Binding a helix and its flanking loops on thioredoxin

A protein surface that mixes aromatic rings with polar groups poses two problems at once. A binder gains from shielding the rings from water, but any amide or charge it covers along the way loses water partners that need replacing. Thioredoxin from Cyanophyceae presents such a surface on a short helix and its neighbouring loops.

The target sequence is MMLSVNNHNFSHVVLESPNPVLVNFWAPWCGLCLLINPFLHKIQNEWDGPLEVVSINADQNFQLANTYRLKNLPTLILFNEGKIIHRIEEIKGRDELIQQLHCVKVNSLPKSA

The starting design, a 66-residue minibinder, is NERLRTARERLADPGYGMVPFVFRQILRYLKRAGETELARRMMDKARRQLSAEEVERLERAYAAMQ

Here is the predicted structure of the unmutated complex.
Amino acid sequence: MMLSVNNHNFSHVVLESPNPVLVNFWAPWCGLCLLINPFLHKIQNEWDGPLEVVSINADQNFQLANTYRLKNLPTLILFNEGKIIHRIEEIKGRDELIQQLHCVKVNSLPKSA
Amino acid sequence: NERLRTARERLADPGYGMVPFVFRQILRYLKRAGETELARRMMDKARRQLSAEEVERLERAYAAMQ
Repeated sequence: MMLSVNNHNFSHVVLESPNPVLVNFWAPWCGLCLLINPFLHKIQNEWDGPLEVVSINADQNFQLANTYRLKNLPTLILFNEGKIIHRIEEIKGRDELIQQLHCVKVNSLPKSA
Repeated sequence: NERLRTARERLADPGYGMVPFVFRQILRYLKRAGETELARRMMDKARRQLSAEEVERLERAYAAMQ
């Protein structure tokens, strides 16, 4: 269901997208990464307008993990028009994720809030 | 194979900097692959690029890796 992105298609799928793209960095050994997938689908369904949600396996895409300076997993980055709008990291659980995703929806505009 | 090649390329380029997270992931792969010498060289690279605190955390994480 969720499109898998790698070093080779990242620019086309994420940076050149006409729609906002929520990028989910994950890895197979990351239990919380697996638990948040239903919430990502929910956010996509509830978004006002089109939202692409994609996944990047950080174990298989070291270049992207380094470029975006990952500290931990899961890390979620919202791109719009090729620019980072919001970044969610150090997620401790479901409730914090939901709260931060609501903040992302509110702050999808430029960072002048 | 691709990850092993990436590890060698990163070791061969002393100017290519990496964040602690990426060092950890490469070291995890190398440990699982039994590449003990490459892992040692990668840790040496980390010691040259990262702060002492970052290195200490990385070394502890590496020791705990399965």

The target's helix carries F62, Q63, A65 and N66, while its loops supply W29, D59 and the stretch from R69 to L73. The binder faces them with its first two helices and the loop between. All structures and outcomes here are computed predictions, unverified by measurement. Each design edits the binder and is compared with the template, the best design up to that point.

For the variant with Q to M at position 25 and I to N at position 26, the predicted strength of binding persists. Both positions, on the second helix, still lie against the target's F62, and methionine also reaches its W29 and A58. Elsewhere, the binder's R3 trades the target's F62 for a salt bridge and other contacts with D59, and the binder's F21 loses the target's A58. Gains and losses may cancel, and neither edit is kept.

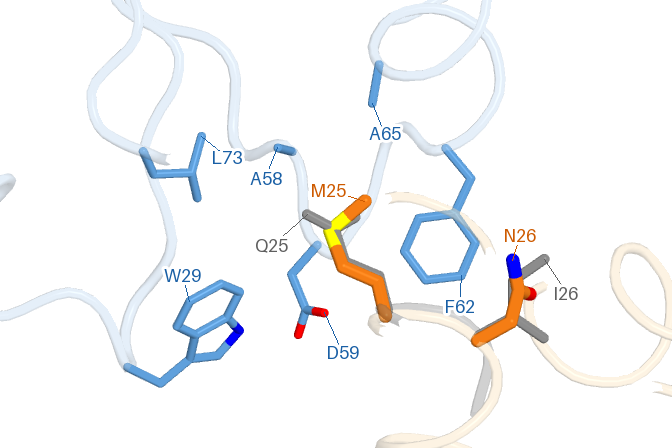
Q to M at position 25 and I to N at position 26, with old side chains gray, new ones orange and target W29, A58, D59, F62, A65 and L73 blue. The close-ups each come from a single predicted structure, whose polar contacts are dashed; a bond that most other predictions lack is treated as absent in the text.

Probably, Q to N at position 25 leaves the modelled binder holding the target far less tightly. Glutamine rests on the target's F62, whereas the variant has no dependable placement. An amide one carbon shorter may fall short of the ring, which the longer methionine still reaches. Q25 stays.

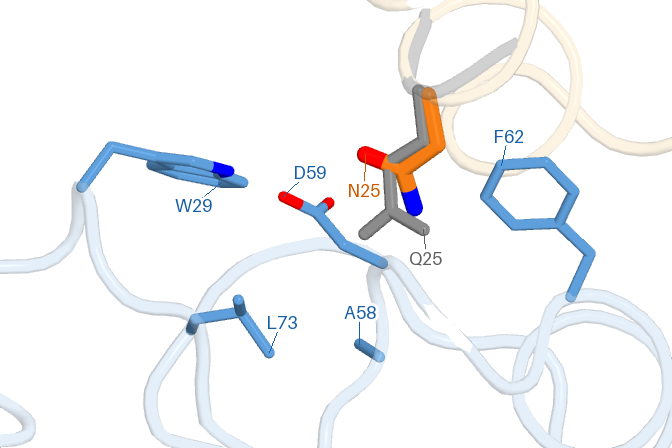
Q to N at position 25, overlaid on the template's pose, with target W29, A58, D59, F62 and L73.

Consider R to K at position 10 with G to L at position 17, a pair predicted to leave binding about the same. On the first helix, lysine only grazes the target's Q63, as arginine does. Loop position 17 hydrogen-bonds to the target's N66 through its backbone, which leucine also supplies. The binder's R3 loses touch with the target's F62, and the template is unchanged.

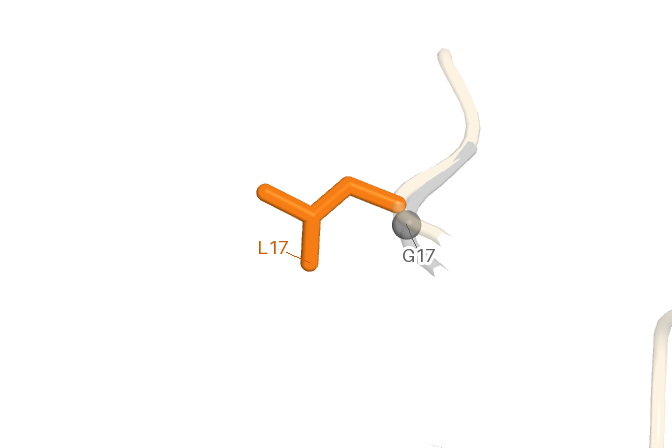
G to L at position 17, with no target residue near enough to draw.

For the variant with V to L at position 19, the computed strength of binding shrinks sharply. This loop valine lies against the target's R69 while its backbone bonds to N66. Leucine yields no reliable complex, perhaps because its extra length displaces that backbone, and it is set aside.

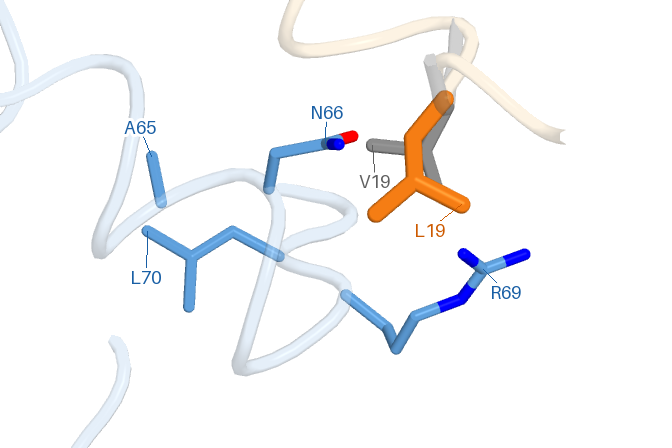
V to L at position 19, overlaid on the template's pose, with target A65, N66, R69 and L70.

Together, F to M at position 21 and V to L at position 22 are expected to leave the binder attached far less tightly. From the second helix, F21 nestles among the target's W29, A58, A65, L70, K71 and L73, while V22 meets its A65 and N66. The variant cannot be placed with confidence and is dropped. The lost ring, the added bulk at 22, or both could be responsible.

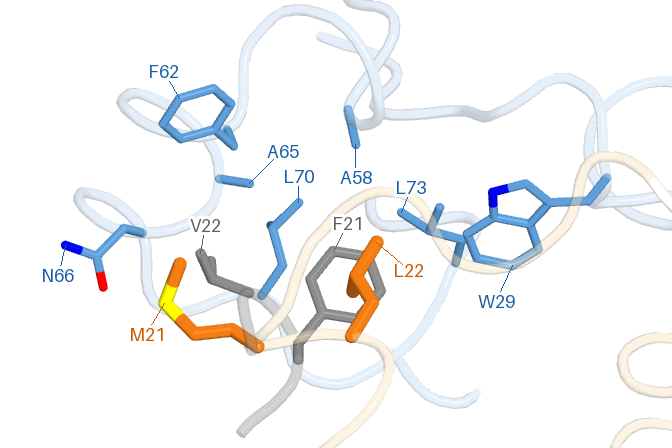
F to M at position 21 and V to L at position 22, with target W29, A58, F62, A65, N66, L70 and L73.

Consider F to R at position 21 with A to V at position 63, which greatly worsens predicted binding. No clear binding arrangement emerges, and the template stands. The binder's A63, on its fourth helix, has no steady target contact, so suspicion falls on putting a charge into the largely nonpolar surroundings of F21, though the pair does not isolate it.

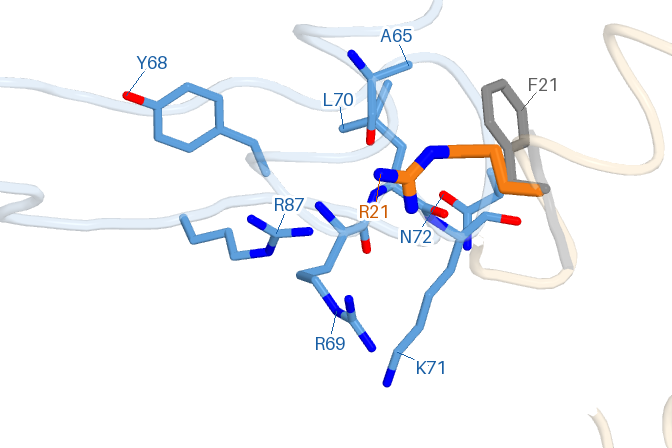
F to R at position 21, overlaid on the template's pose, with target A65, Y68 to N72, and R87.

For the variant with V to S at position 22 and Q to K at position 25, expected binding strength falls steeply. The template's contacts with the target's A65, N66 and F62 give way to an uncertain placement. Serine offers less nonpolar surface and lysine adds a charge, and either may be costly. Neither is carried forward.

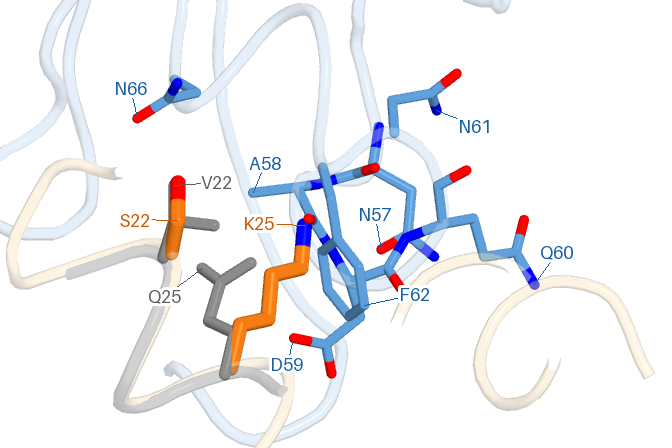
V to S at position 22 and Q to K at position 25, overlaid on the template's pose, with target N57 to F62 and N66.

Probably, M to Q at position 18 with F to I at position 21 leaves the modelled binder gripping far less tightly. In the template, the loop's M18 leans on the target's N66. The variant, which finds no settled fit and is discarded, makes that side chain polar and replaces a flat ring with a smaller branched group. The two effects cannot be separated.

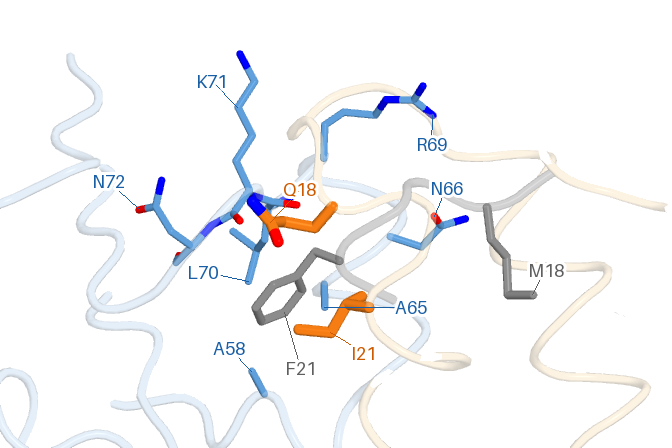
M to Q at position 18 and F to I at position 21, overlaid on the template's pose, with target A58, A65, N66 and R69 to N72.

Consider M to H at position 18, which on its own is predicted to worsen binding greatly. The complex becomes ill defined, possibly because a rigid, polar ring cannot mould itself to the target's N66 as methionine does. M18 stays.

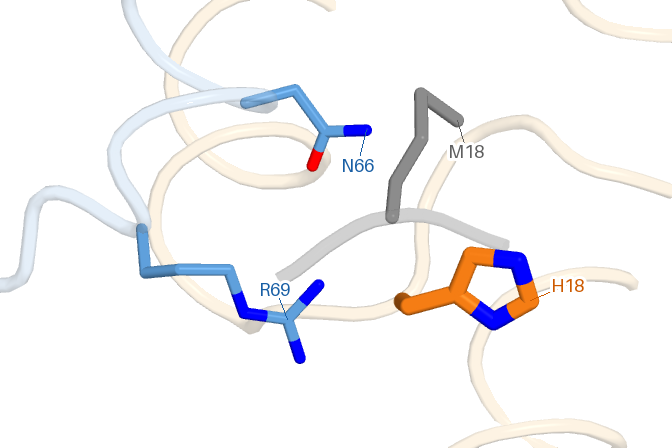
M to H at position 18, overlaid on the template's pose, with target N66 and R69.

For the variant with I to V at position 26, the predicted strength of binding grows. Both side chains touch the target's F62 from the second helix, so the contacts do not explain the gain. Valine may fit more easily while remaining nonpolar, unlike the earlier asparagine. This design becomes the template.

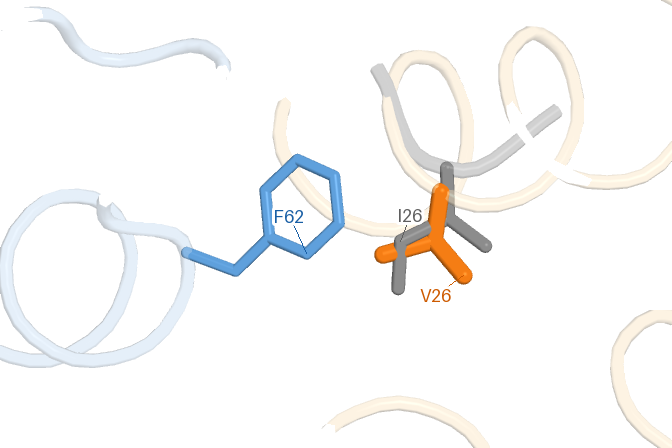
I to V at position 26, with target F62.

M to L at position 18 is expected to leave the binder holding on far less tightly. Methionine's contact with the target's N66 gives way to no trustworthy arrangement, and the edit is dropped. Since leucine is also nonpolar, the position seems to need methionine's slender, flexible shape.

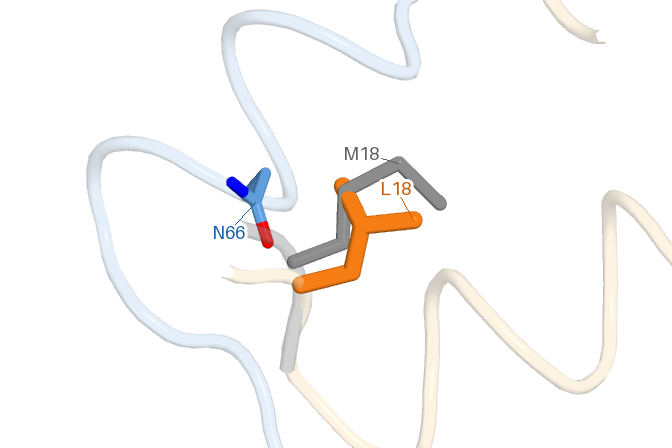
M to L at position 18, with target N66.

Consider V to S at position 19, which tends to worsen computed binding. Serine keeps the backbone bond to the target's N66 and adds a hydrogen bond to the backbone of its L70, but gives up the packing against R69. The new bond, which competes with water, apparently does not repay that loss, and V19 remains.

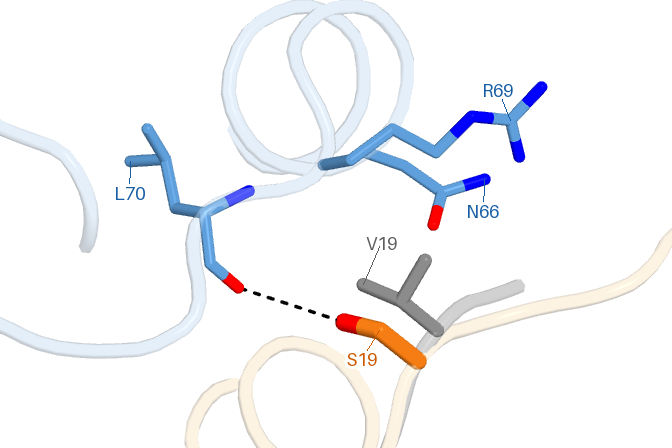
V to S at position 19, with target N66, R69 and L70.

For the variant with F to L at position 21, modelled binding strength shrinks drastically. In the current template the ring touches the target's W29 and L70 through L73, while leucine leaves the binder without a convincing position. This single edit suggests that nonpolar character cannot replace the ring's size and flatness. F21 stays.

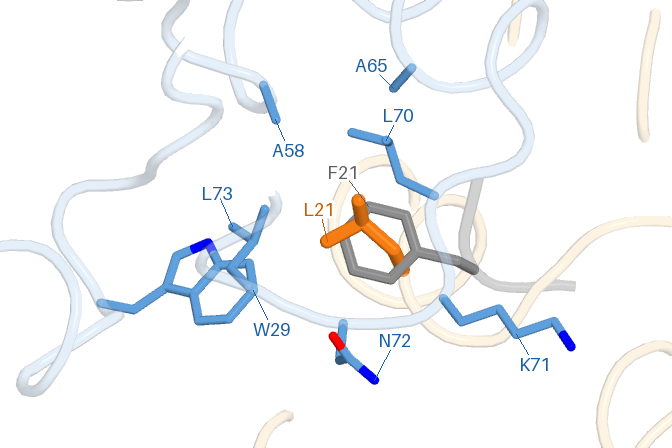
F to L at position 21, with target W29, A58, A65 and L70 to L73.

Probably, R to V at position 3 with R to M at position 10 leaves the modelled binder holding the target far more tightly. On the first helix, valine keeps the contact with the target's F62, and methionine touches F62 as well as Q63, where arginine meets only Q63. The binder's T6 also settles against that glutamine. Replacing two charges with nonpolar groups plausibly buries F62 better, though neither edit can be credited alone. Both enter the template.

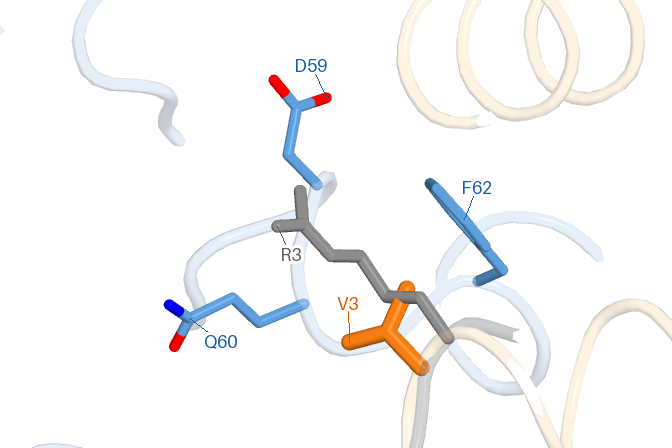
R to V at position 3, with target D59, Q60 and F62.

Consider E to F at position 9, which tends to improve predicted binding. Glutamate on the first helix scarcely reaches the target's Q63, whereas phenylalanine lies against it. A ring can cover a glutamine's methylenes and flat amide, which may account for the gain. The edit joins the template.

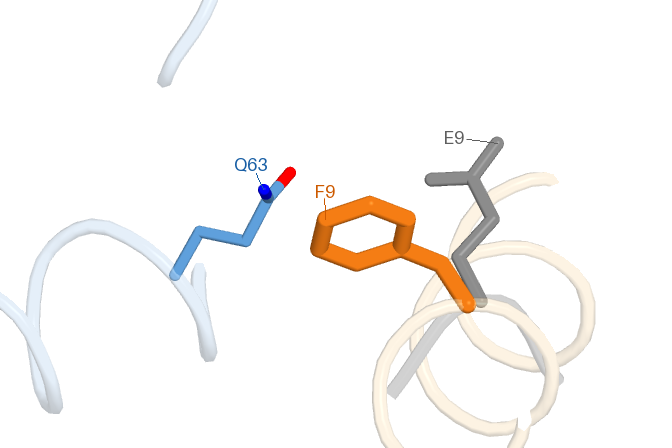
E to F at position 9, with target Q63.

For the variant with F to D at position 21, the computed strength of binding drops severely. The ring's contacts with the target's W29 and L70 through L73 are replaced by no credible complex. A short carboxylate would fill little of that space and is costly to remove from water. The template keeps F21.

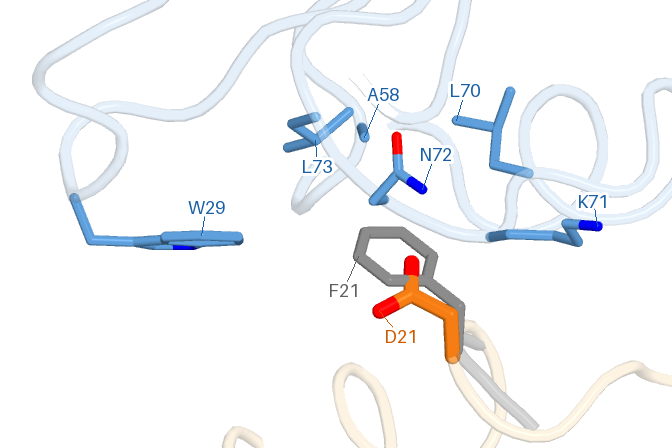
F to D at position 21, overlaid on the template's pose, with target W29, A58 and L70 to L73.

The best design overall carries R to V at position 3, E to F at position 9, R to M at position 10 and I to V at position 26. It is predicted to bind far better than the start, with a confidently modelled interface.

Its sequence is NEVLRTARFMLADPGYGMVPFVFRQVLRYLKRAGETELARRMMDKARRQLSAEEVERLERAYAAMQ

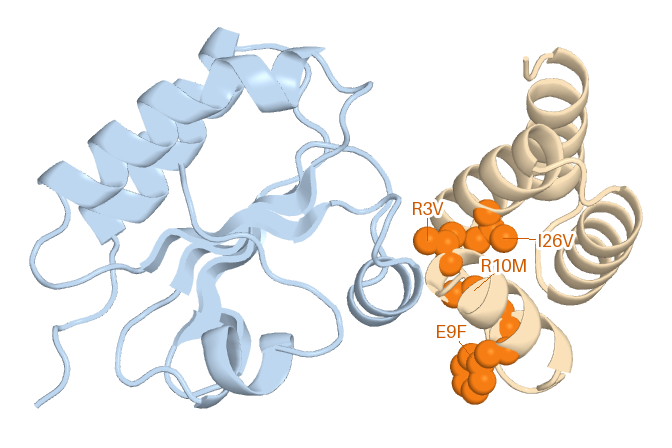
The whole final complex, with the target pale blue, the binder pale orange and side chains that differ from the start as orange spheres.

The predictions favor a binder that sets phenylalanine at position 21 against the target's W29 and L70 through L73. Every design replacing it fares far worse. Around the target's N66, they favor a binder loop that offers hydrogen bonds from Y16 and the backbone at 17 and 19, with flexible methionine at 18 and compact valine at 19. The binder's V22 adjoins this patch, though it is only ever edited alongside another position.

Over the target's F62 and Q63, the predictions favor nonpolar cover from the binder's V3, F9, M10 and V26, accompanied by T6 and Y29. Position 25 appears to suit a long, uncharged side chain such as glutamine, which in the final complex touches the target's F62 and hydrogen-bonds to its D59. The things to avoid are losing the ring at 21, shortening the side chain at 25, trading packing for a hydroxyl at 19, and assuming that leucine can stand in for the nonpolar residues at 18, 19 or 21.